# Single mutations in an antibody Fv modelled against a DinB family protein

The target was a DinB family protein from Bacteroidota. Its binding site comprised helical surfaces and the loops adjoining them.

Target sequence: MKRLLLFLATGIVLSVNAVAQQPVNWTESDRAHLLAELTRSRDELTRETKGLSEKQWNFRDSSQSWSINQVIEHLSIWELLFQREISQALVGGPQPALQQKQQPDSVKLRFLLEEQPHITTEYTKPFTFSMPMGINTGENNTQWFLKMRNESLSYLLTTGEDLRAYYLKEGRGSIHQIYISIYGHTDRHLRQIRKIKANLQYPK

Starting Fv: VH: QVQLQESGPGLVKPSETLSLTCTVSGFSMSDYSLHWVRQAPGKGLEWLGVISGRGVTFYNTPFTSRLTISVDTSKNQFSLKLSSVTAADTAVYYCARFGDDMTFHWGQGTLVTVSS VL: EIVLTQSPDFQSVTPKEKVTITCRASQSVKSYLHWYQQKPDQSPKLLIKHATTLQSGIPSRFSGSGSGTDFTLTINSLEAEDAATYYCQQVLGAPYTFGQGTKLEIK

A model of the two together, with the target as the first chain:
């Protein structure tokens, strides 16, 4: 049941018709935050992949580990998958009931950044189509990632939609939180790339 | 209080580059986007483009080849450059901040005349 | 991309009369439409935000209505100071387009 403004003998004063006045829950600070974090994570990834040799791109410390090229391929696939989720959430229209159930942004980000200490990537990967296939060079995979990320940045800059009002499904979070997933996922894999580069056998 | 002030040369020769600066105060540039709008004398308002505090830009289609919008957060400034100007670019140029209620806070505007 | 068409382009009106200005969008802008008043040599002044909400400090003779594609600005009992040009603007998404304007004069 929607809460309405209460008056009179109770002494409670609430703004009536907030929904009728179409309050925007997605602020310019929210927009600026997503733009900053997507830009930062893009630029960090570009720096980590700039000028890599073929040996550096394809180094693996075991047959069960990814190379930097494979990490970038995986990231580029997920950029597209996140854009699909956002597009589908927009088609569904605003969902006020799910908005009332939304978890805080900090909870969503913390979950994305924490490693799963007891489960390997093979056991925690429910989406086989996001497994790297090795069908492209590191440079081409990076260009595809940049294309997708720049499309997301352009949308974030130009949209007037209330990105906290749209949900793909119960439990997934708002479109705003899907964008948190985008940069959080990138940050998790940036740490992975830095670990690869820190390996003593990594080609210098 | 939010304040925006346009500045730059009032006269620009044809074929040259029009350059304007918007100096801002009363808000954090990192939290807001800034828009440029112009109005030719006796004509309507024309939206030119937007920039975020981190430098992400979008330009209206007719201007994509000539327009550059930039930001310098250390100076509290946004800038506009429009290359290869003609008399059709004579206008009052406004900078405007897009706010949390999805409304613009406008600068005072500055007239730029393109004339030989 | 979203074209806003105002009607009329120009209107000469007797003081104290009711004035109606319309704005039609080429596609739905939901309620993300603003109305501005602009006097010569001034920046645009916000009158109505989000189609219907009167901006603080604006006289109550101004009102806005509509949603989707069809919007109306109404001035009840026109005053001499209301002589100006009026613009609608959509803010659903960039490019944040304006209507072509309606110039209002007092007879």
């Amino acid at each position: 049941m929607k809460r309405l403004l209460l008056f009179l003998a109770t002494g409670i004063v609430l703004s009536v018709n907030a929904v009728a006045q179409q309050p925007v829950n997605w602020t310019e600070s929210d927009r600026a935050h997503l733009l900053a974090e997507l830009t930062r994570s893009r630029d960090e990834l570009t720096r980590e992949t700039k000028g890599l040799s073929e040996k550096q791109w394809n180094f693996r410390d075991s047959s069960q580990s990814w190379s930097i090229n494979q990490v970038i391929e995986h990231l580029s696939i997920w950029e597209l998958l996140f854009q699909r989720e956002i597009s589908q959430a927009l088609v569904g229209g605003p969902q006020p009931a799910l908005q009332q159930k939304q978890q805080p942004d900090s909870v969503k980000l913390r979950f994305l950044l924490e490693e799963q200490p007891h489960i390997t990537t093979e056991y925690t990967k429910p989406f086989t189509f996001s497994m790297p296939m090795g069908i492209n060079t590191g440079e081409n995979n990076t260009q595809w990632f940049l294309k997708m990320r720049n499309e997301s940045l352009s949308y974030l800059l130009t949209t007037g939609e209330d990105l906290r009002a749209y949900y793909l499904k119960e439990g997934r979070g708002s479109i705003h939180q899907i964008y948190i997933s985008i940069y959080g996922h990138t940050d998790r894999h940036l740490r992975q790339i830095r670990k690869i580069k820190a390996n003593l056998q990594y080609p210098k | 209080q939010v304040q925006l002030q346009e500045s730059g040369p009032g006269l620009v020769k044809p074929s040259e580059t029009l350059s304007l600066t918007c100096t801002v105060s009363g808000f954090s540039m990192s939290d807001y986007s800034l828009h440029w709008v112009r109005q030719a004398p006796g004509k309507g308002l024309e939206w030119l483009g937007v920039i975020s505090g981190r430098g992400v830009t979008f330009y209206n289609t007719p201007f994509t080849s000539r327009l550059t919008i930039s930001v310098d957060t250390s100076k509290n400034q946004f800038s506009l450059k429009l290359s290869s100007v003609t008399a059709a670019d004579t206008a009052v140029y406004y900078c405007a901040r897009f706010g949390d209620d999805m409304t613009f806070h406008w600068g005072q505007g500055t007239l730029v005349t393109v004339s030989s | 991309e979203i074209v806003l068409t105002q009607s009329p382009d120009f209107q000469s009106v007797t003081p104290k009369e009711k004035v109606t200005i319309t704005c039609r969008a080429s596609q739905s802008v939901k309620s993300y439409l603003h109305w501005y008043q602009q006097k010569p040599d001034q920046s645009p002044k916000l009158l109505i935000k989000h189609a219907t909400t009167l901006q603080s400090g604006i006289p109550s003779r101004f009102s806005g209505s509509g949603s989707g594609t069809d919007f109306t600005l109404t001035i009840n009992s026109l005053e001499a100071e209301d002589a100006a040009t009026y613009y609608c603007q959509q803010v659903l998404g960039a490019p944040y387009t304006f209507g072509q304007g309606t110039k209002l004069e007092i007879k």

The site included a helical stretch from E28 to A36, another from L153 to T158, and the following loop, which carried G160, E161 and Y166. Target residues have no prefix, whereas H: and L: mark the binder's heavy and light chains, each numbered sequentially. Every structure and binding effect described here was predicted by computation, not measured. Each design was made from, and compared with, the best so far, called the incumbent.

## 1. L:L92Y

The predicted effect of L:L92Y on binding, judged against the starting Fv, was a large reduction. The leucine in CDR-L3 had rested against E161 and formed a backbone-to-backbone hydrogen bond with G160. The variant could not be placed reliably, so a poor fit of the larger ring remained an inference.

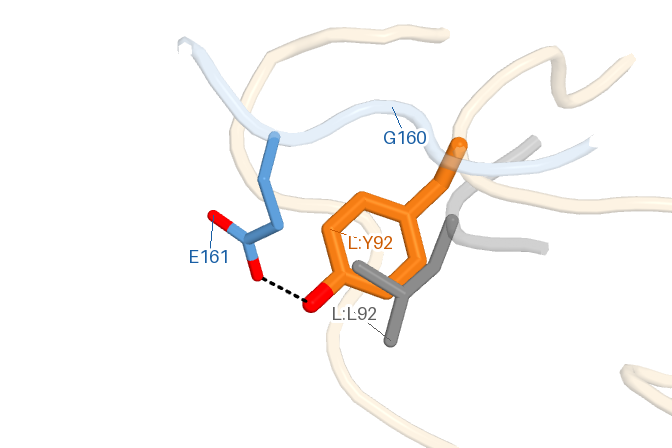
L:L92Y beside G160 and E161, with the old side chain in gray, the new one in orange and target residues in blue. These views use one predicted model apiece and draw its polar contacts as dashes; a bond that most other predictions lack is treated as absent in the text.

## 2. L:A94S

Modelled binding by the L:A94S variant trailed far behind that of the incumbent. The alanine had packed against T158, with a hydrogen bond joining their backbones. No dependable complex emerged with serine, whose added hydroxyl may have lacked room so close to the target.

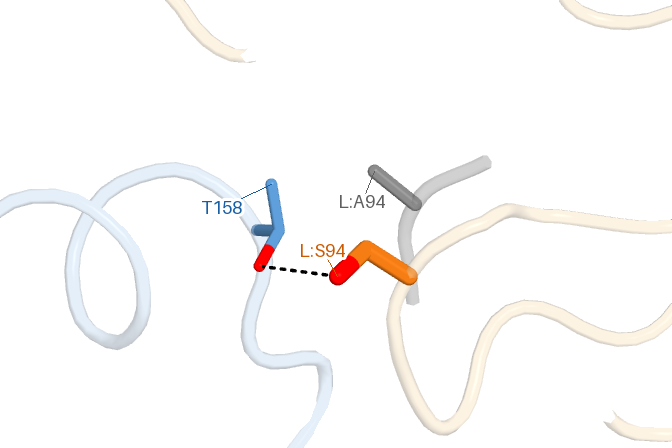
L:A94S beside target residue T158.

## 3. L:L92N

In the model, L:L92N appeared to leave the Fv much worse at binding the target. The variant's position was uncertain, so its contacts could not be assigned. Since both a small amide and a large aromatic had fared badly, leucine's aliphatic shape probably suited the surface of E161.

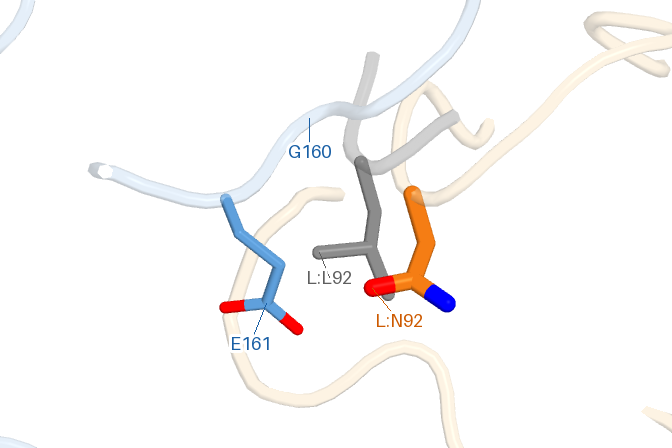
L:L92N with target residues G160 and E161.

## 4. L:A94G

Upon L:A94G, the complex was predicted to form more readily. Glycine gave up alanine's packing against T158 but kept the backbone hydrogen bond, and H:V56 gained contact with L35. Removing the methyl group may have let the Fv settle more comfortably against the helices. This design became the incumbent.

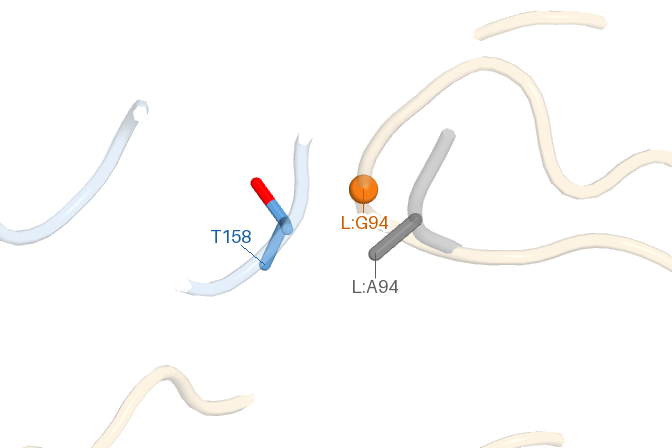
L:A94G next to target residue T158.

## 5. L:G93L

Following L:G93L, the target was expected to be bound far more weakly than by the incumbent. Glycine had only grazed T158, T159 and G160, whereas leucine lay against Y155. The new contact evidently did not compensate, perhaps because CDR-L3 relied on glycine's small size or backbone freedom.

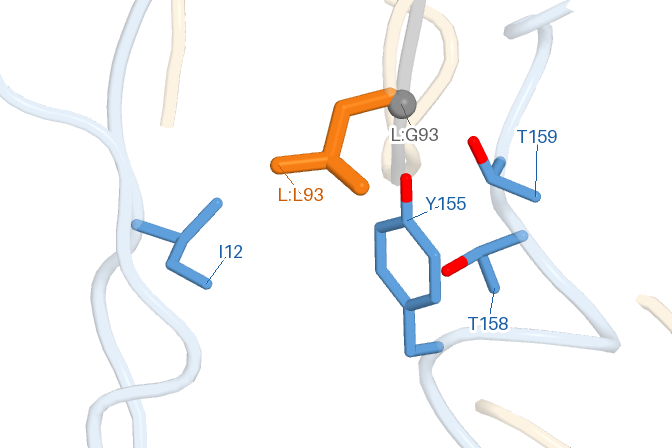
L:G93L with target residues I12, Y155, T158 and T159, the old binder superimposed on the new pose.

## 6. H:S30T

As a result of H:S30T, predicted affinity was neither appreciably gained nor lost. Serine and threonine both made only marginal contact with A32, suggesting that the extra methyl group had little to engage at this edge of CDR-H1. The mutation was not retained.

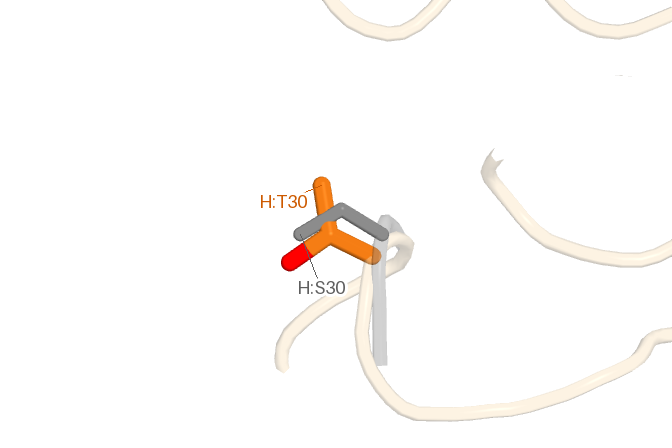
H:S30T, with no target residue near enough to be drawn.

## 7. L:K30L

Judged against the incumbent, the computed effect of L:K30L was a steep reduction in binding. The lysine in CDR-L1 had formed a salt bridge with E161 and a hydrogen bond to Y166. Leucine's side chain can form neither, which plausibly explained the loss, although the variant yielded no trustworthy structure.

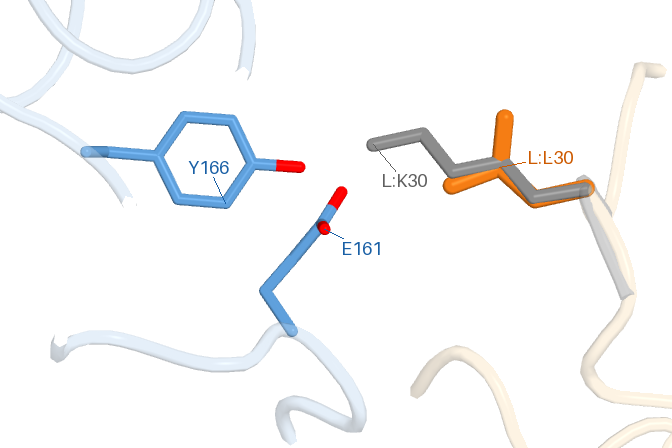
L:K30L with target residues E161 and Y166, the variant overlaid on the earlier design's pose.

## 8. L:G94Q

Predicted binding by the L:G94Q variant fell far short of the incumbent's. Glycine had hydrogen-bonded to the T158 backbone, but the glutamine variant could not be positioned with confidence. Together with the alanine and serine results, this suggested that any side chain was a burden here.

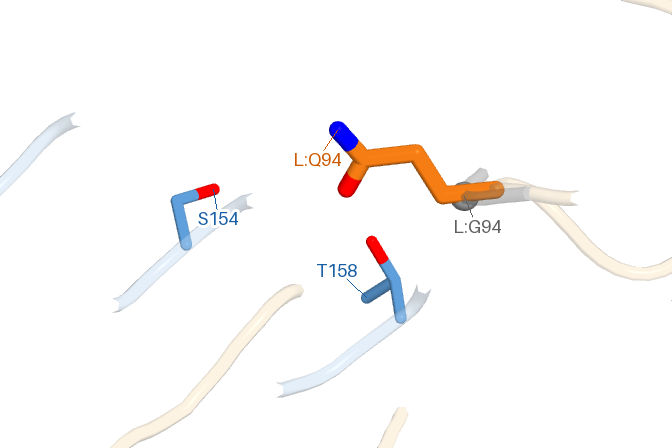
L:G94Q with target residues S154 and T158.

## 9. H:V56K

H:V56K appeared, in the model, to make the Fv a much poorer binder. The valine in CDR-H2 had nestled against L35 and L153, and no reliable arrangement was found for lysine. Placing a long, charged side chain on this hydrophobic patch was probably costly.

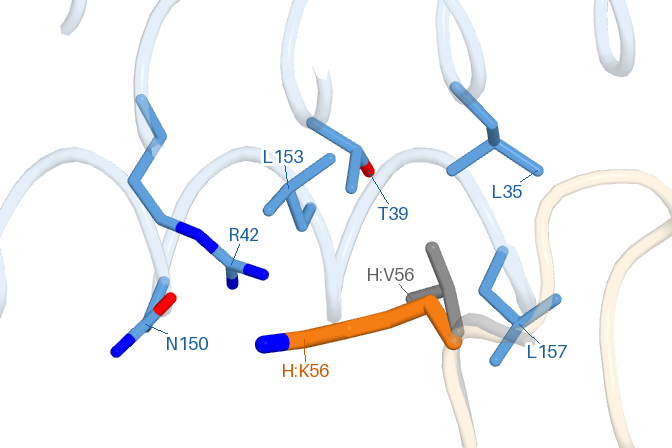
H:V56K overlaid on the earlier design's pose, with target residues L35, T39, R42, N150, L153 and L157.

## 10. H:S52D

Upon H:S52D, the modelled complex formed less readily. Aspartate, like serine, only brushed L35 and L157, but H:V56 lost its packing against L35, as did H:F98 against E28. A carboxylate beside these leucines may have nudged the heavy chain out of position.

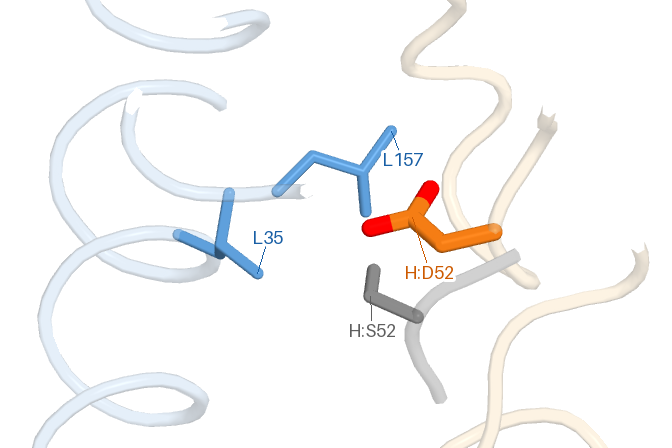
H:S52D with target residues L35 and L157.

## 11. H:S52N

Following H:S52N, the target was predicted to be bound less well than by the incumbent. Asparagine made closer contact with L157 than serine had, yet H:V56 again lost its hold on L35. Because this replacement was uncharged, size seemed a likelier common cause than charge alone. Serine was kept.

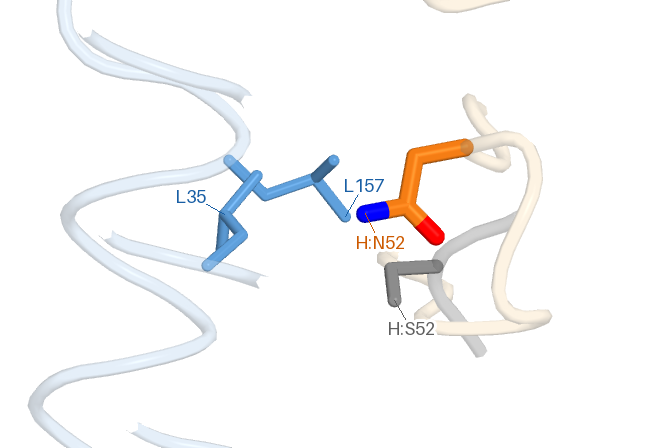
H:S52N beside target residues L35 and L157.

## 12. H:F98Y

As a result of H:F98Y, much of the computed affinity was lost. The phenylalanine in CDR-H3 had leaned on E28, whereas tyrosine scarcely reached E28, R31 or G160. H:Y32 also stopped packing against E28, and H:D100 lost its hydrogen bond to that residue's backbone. The added hydroxyl apparently unsettled the whole group of contacts around E28.

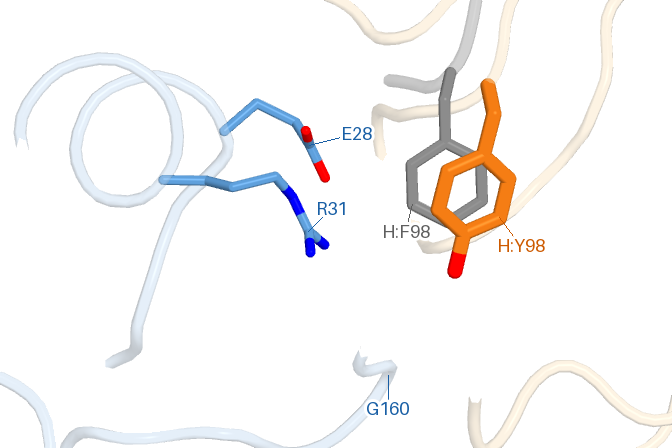
H:F98Y with target residues E28, R31 and G160.

## 13. L:Y32H

The predicted effect of L:Y32H on binding, relative to the incumbent, was an improvement. Tyrosine had simply rested on G160. Histidine hydrogen-bonded to the G160 backbone and to E161, against which it also packed.

Elsewhere, L:V91 gained a backbone-to-backbone hydrogen bond with G160, L:K30 packed against E161, and H:F58 met S154. The smaller, polar ring seemingly allowed a closer fit to the target loop. The mutation was carried forward with L:A94G.

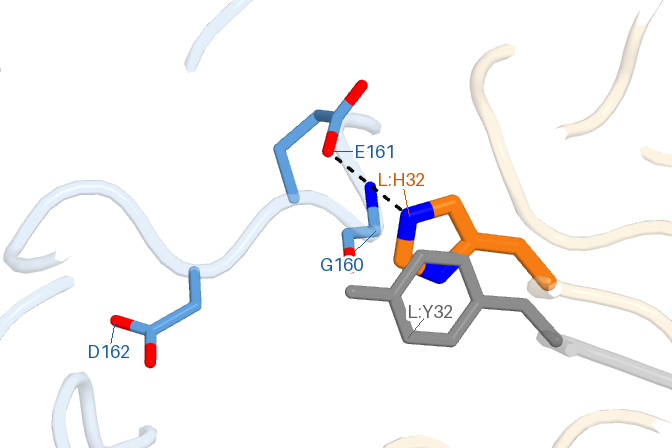
L:Y32H with target residues G160, E161 and D162.

## 14. H:D31N

Computed binding by the H:D31N variant resembled that of the incumbent. Aspartate had skirted E28, S29 and A32, while asparagine packed against S29. Gaining this contact and shedding a negative charge brought no evident net benefit, and the incumbent stood.

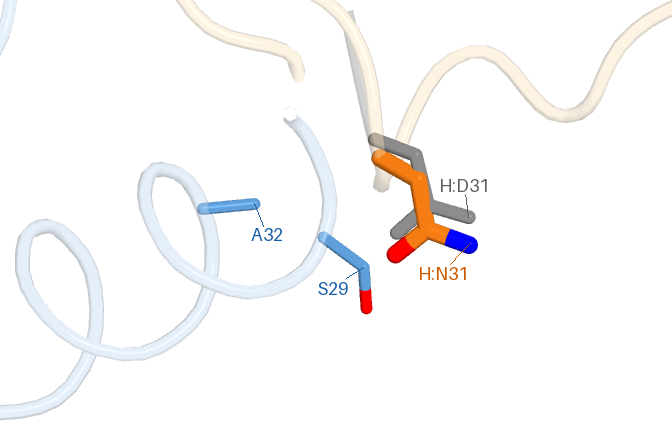
H:D31N with target residues S29 and A32.

## 15. L:H32K

In the model, L:H32K appeared to leave the Fv about as able to bind the target. Lysine kept the hydrogen bond to the G160 backbone but lost histidine's contacts with E161. The bond to G160, which tyrosine had lacked, may therefore have mattered most, or lysine's charge near E161 may have offset the loss. Histidine was retained.

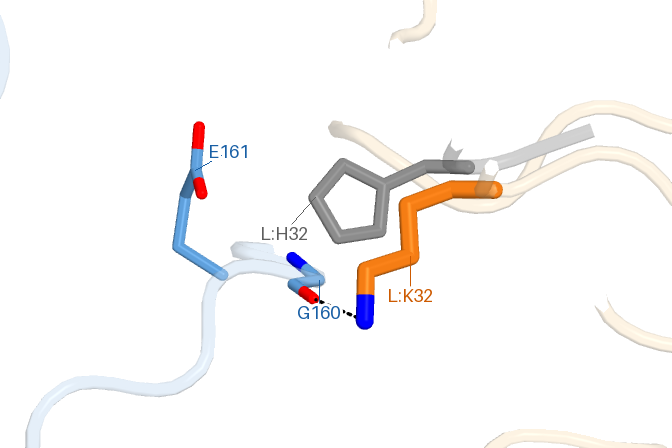
L:H32K beside target residues G160 and E161.

## 16. H:F98R

Upon H:F98R, the complex was expected to form more readily. In this incumbent, phenylalanine made only glancing contact with E28 and R31. Arginine packed against both, formed a salt bridge with E28 and hydrogen-bonded to the L157 backbone. These gains presumably outweighed repulsion from the nearby R31, with the flexible side chain reaching partners that neither aromatic ring engaged as fully. The mutation was kept.

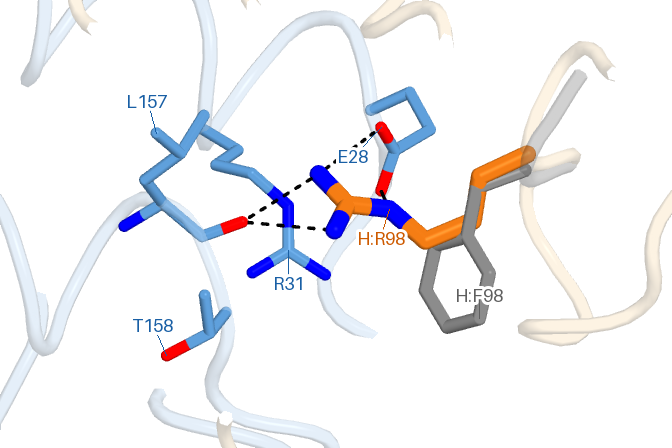
H:F98R with target residues E28, R31, L157 and T158.

## The best design and the target's preferences

The best design combined L:A94G, L:Y32H and H:F98R. It was predicted to bind far better than the starting Fv, and its interface was modelled with confidence.

Final Fv: VH: QVQLQESGPGLVKPSETLSLTCTVSGFSMSDYSLHWVRQAPGKGLEWLGVISGRGVTFYNTPFTSRLTISVDTSKNQFSLKLSSVTAADTAVYYCARRGDDMTFHWGQGTLVTVSS VL: EIVLTQSPDFQSVTPKEKVTITCRASQSVKSHLHWYQQKPDQSPKLLIKHATTLQSGIPSRFSGSGSGTDFTLTINSLEAEDAATYYCQQVLGGPYTFGQGTKLEIK

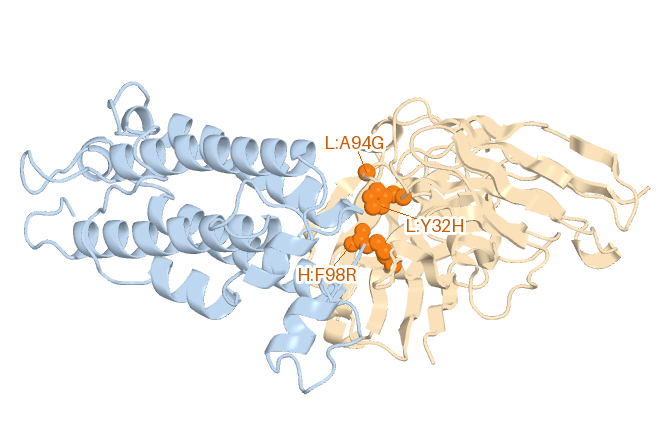
The whole final complex, with the target in pale blue, the binder in pale orange and side chains differing from the start as orange spheres.

The predictions favored a close, hydrogen-bonded fit along T158 to E161. L:G94 and L:Y96 bonded to T158, while L:H32, L:V91 and L:L92 engaged the G160 backbone. The preferred residues were lysine at L:30 for E161 and Y166, a donor such as histidine or lysine at L:32, leucine at L:92, and glycine at both L:93 and L:94.

On the heavy chain, they favored arginine at H:98 opposite E28, supported by H:Y32 and H:D100. The hydrophobic H:V50 and H:V56 covered the patch formed by L35 and L157, with H:F58 alongside and a small serine at H:52. Conservative changes at H:30 and H:31 made little difference.

The predictions argued against side chains at L:93 or L:94, tyrosine or asparagine at L:92, loss of the L:30 salt bridge, lysine at H:56, larger polar residues at H:52 and tyrosine at H:98.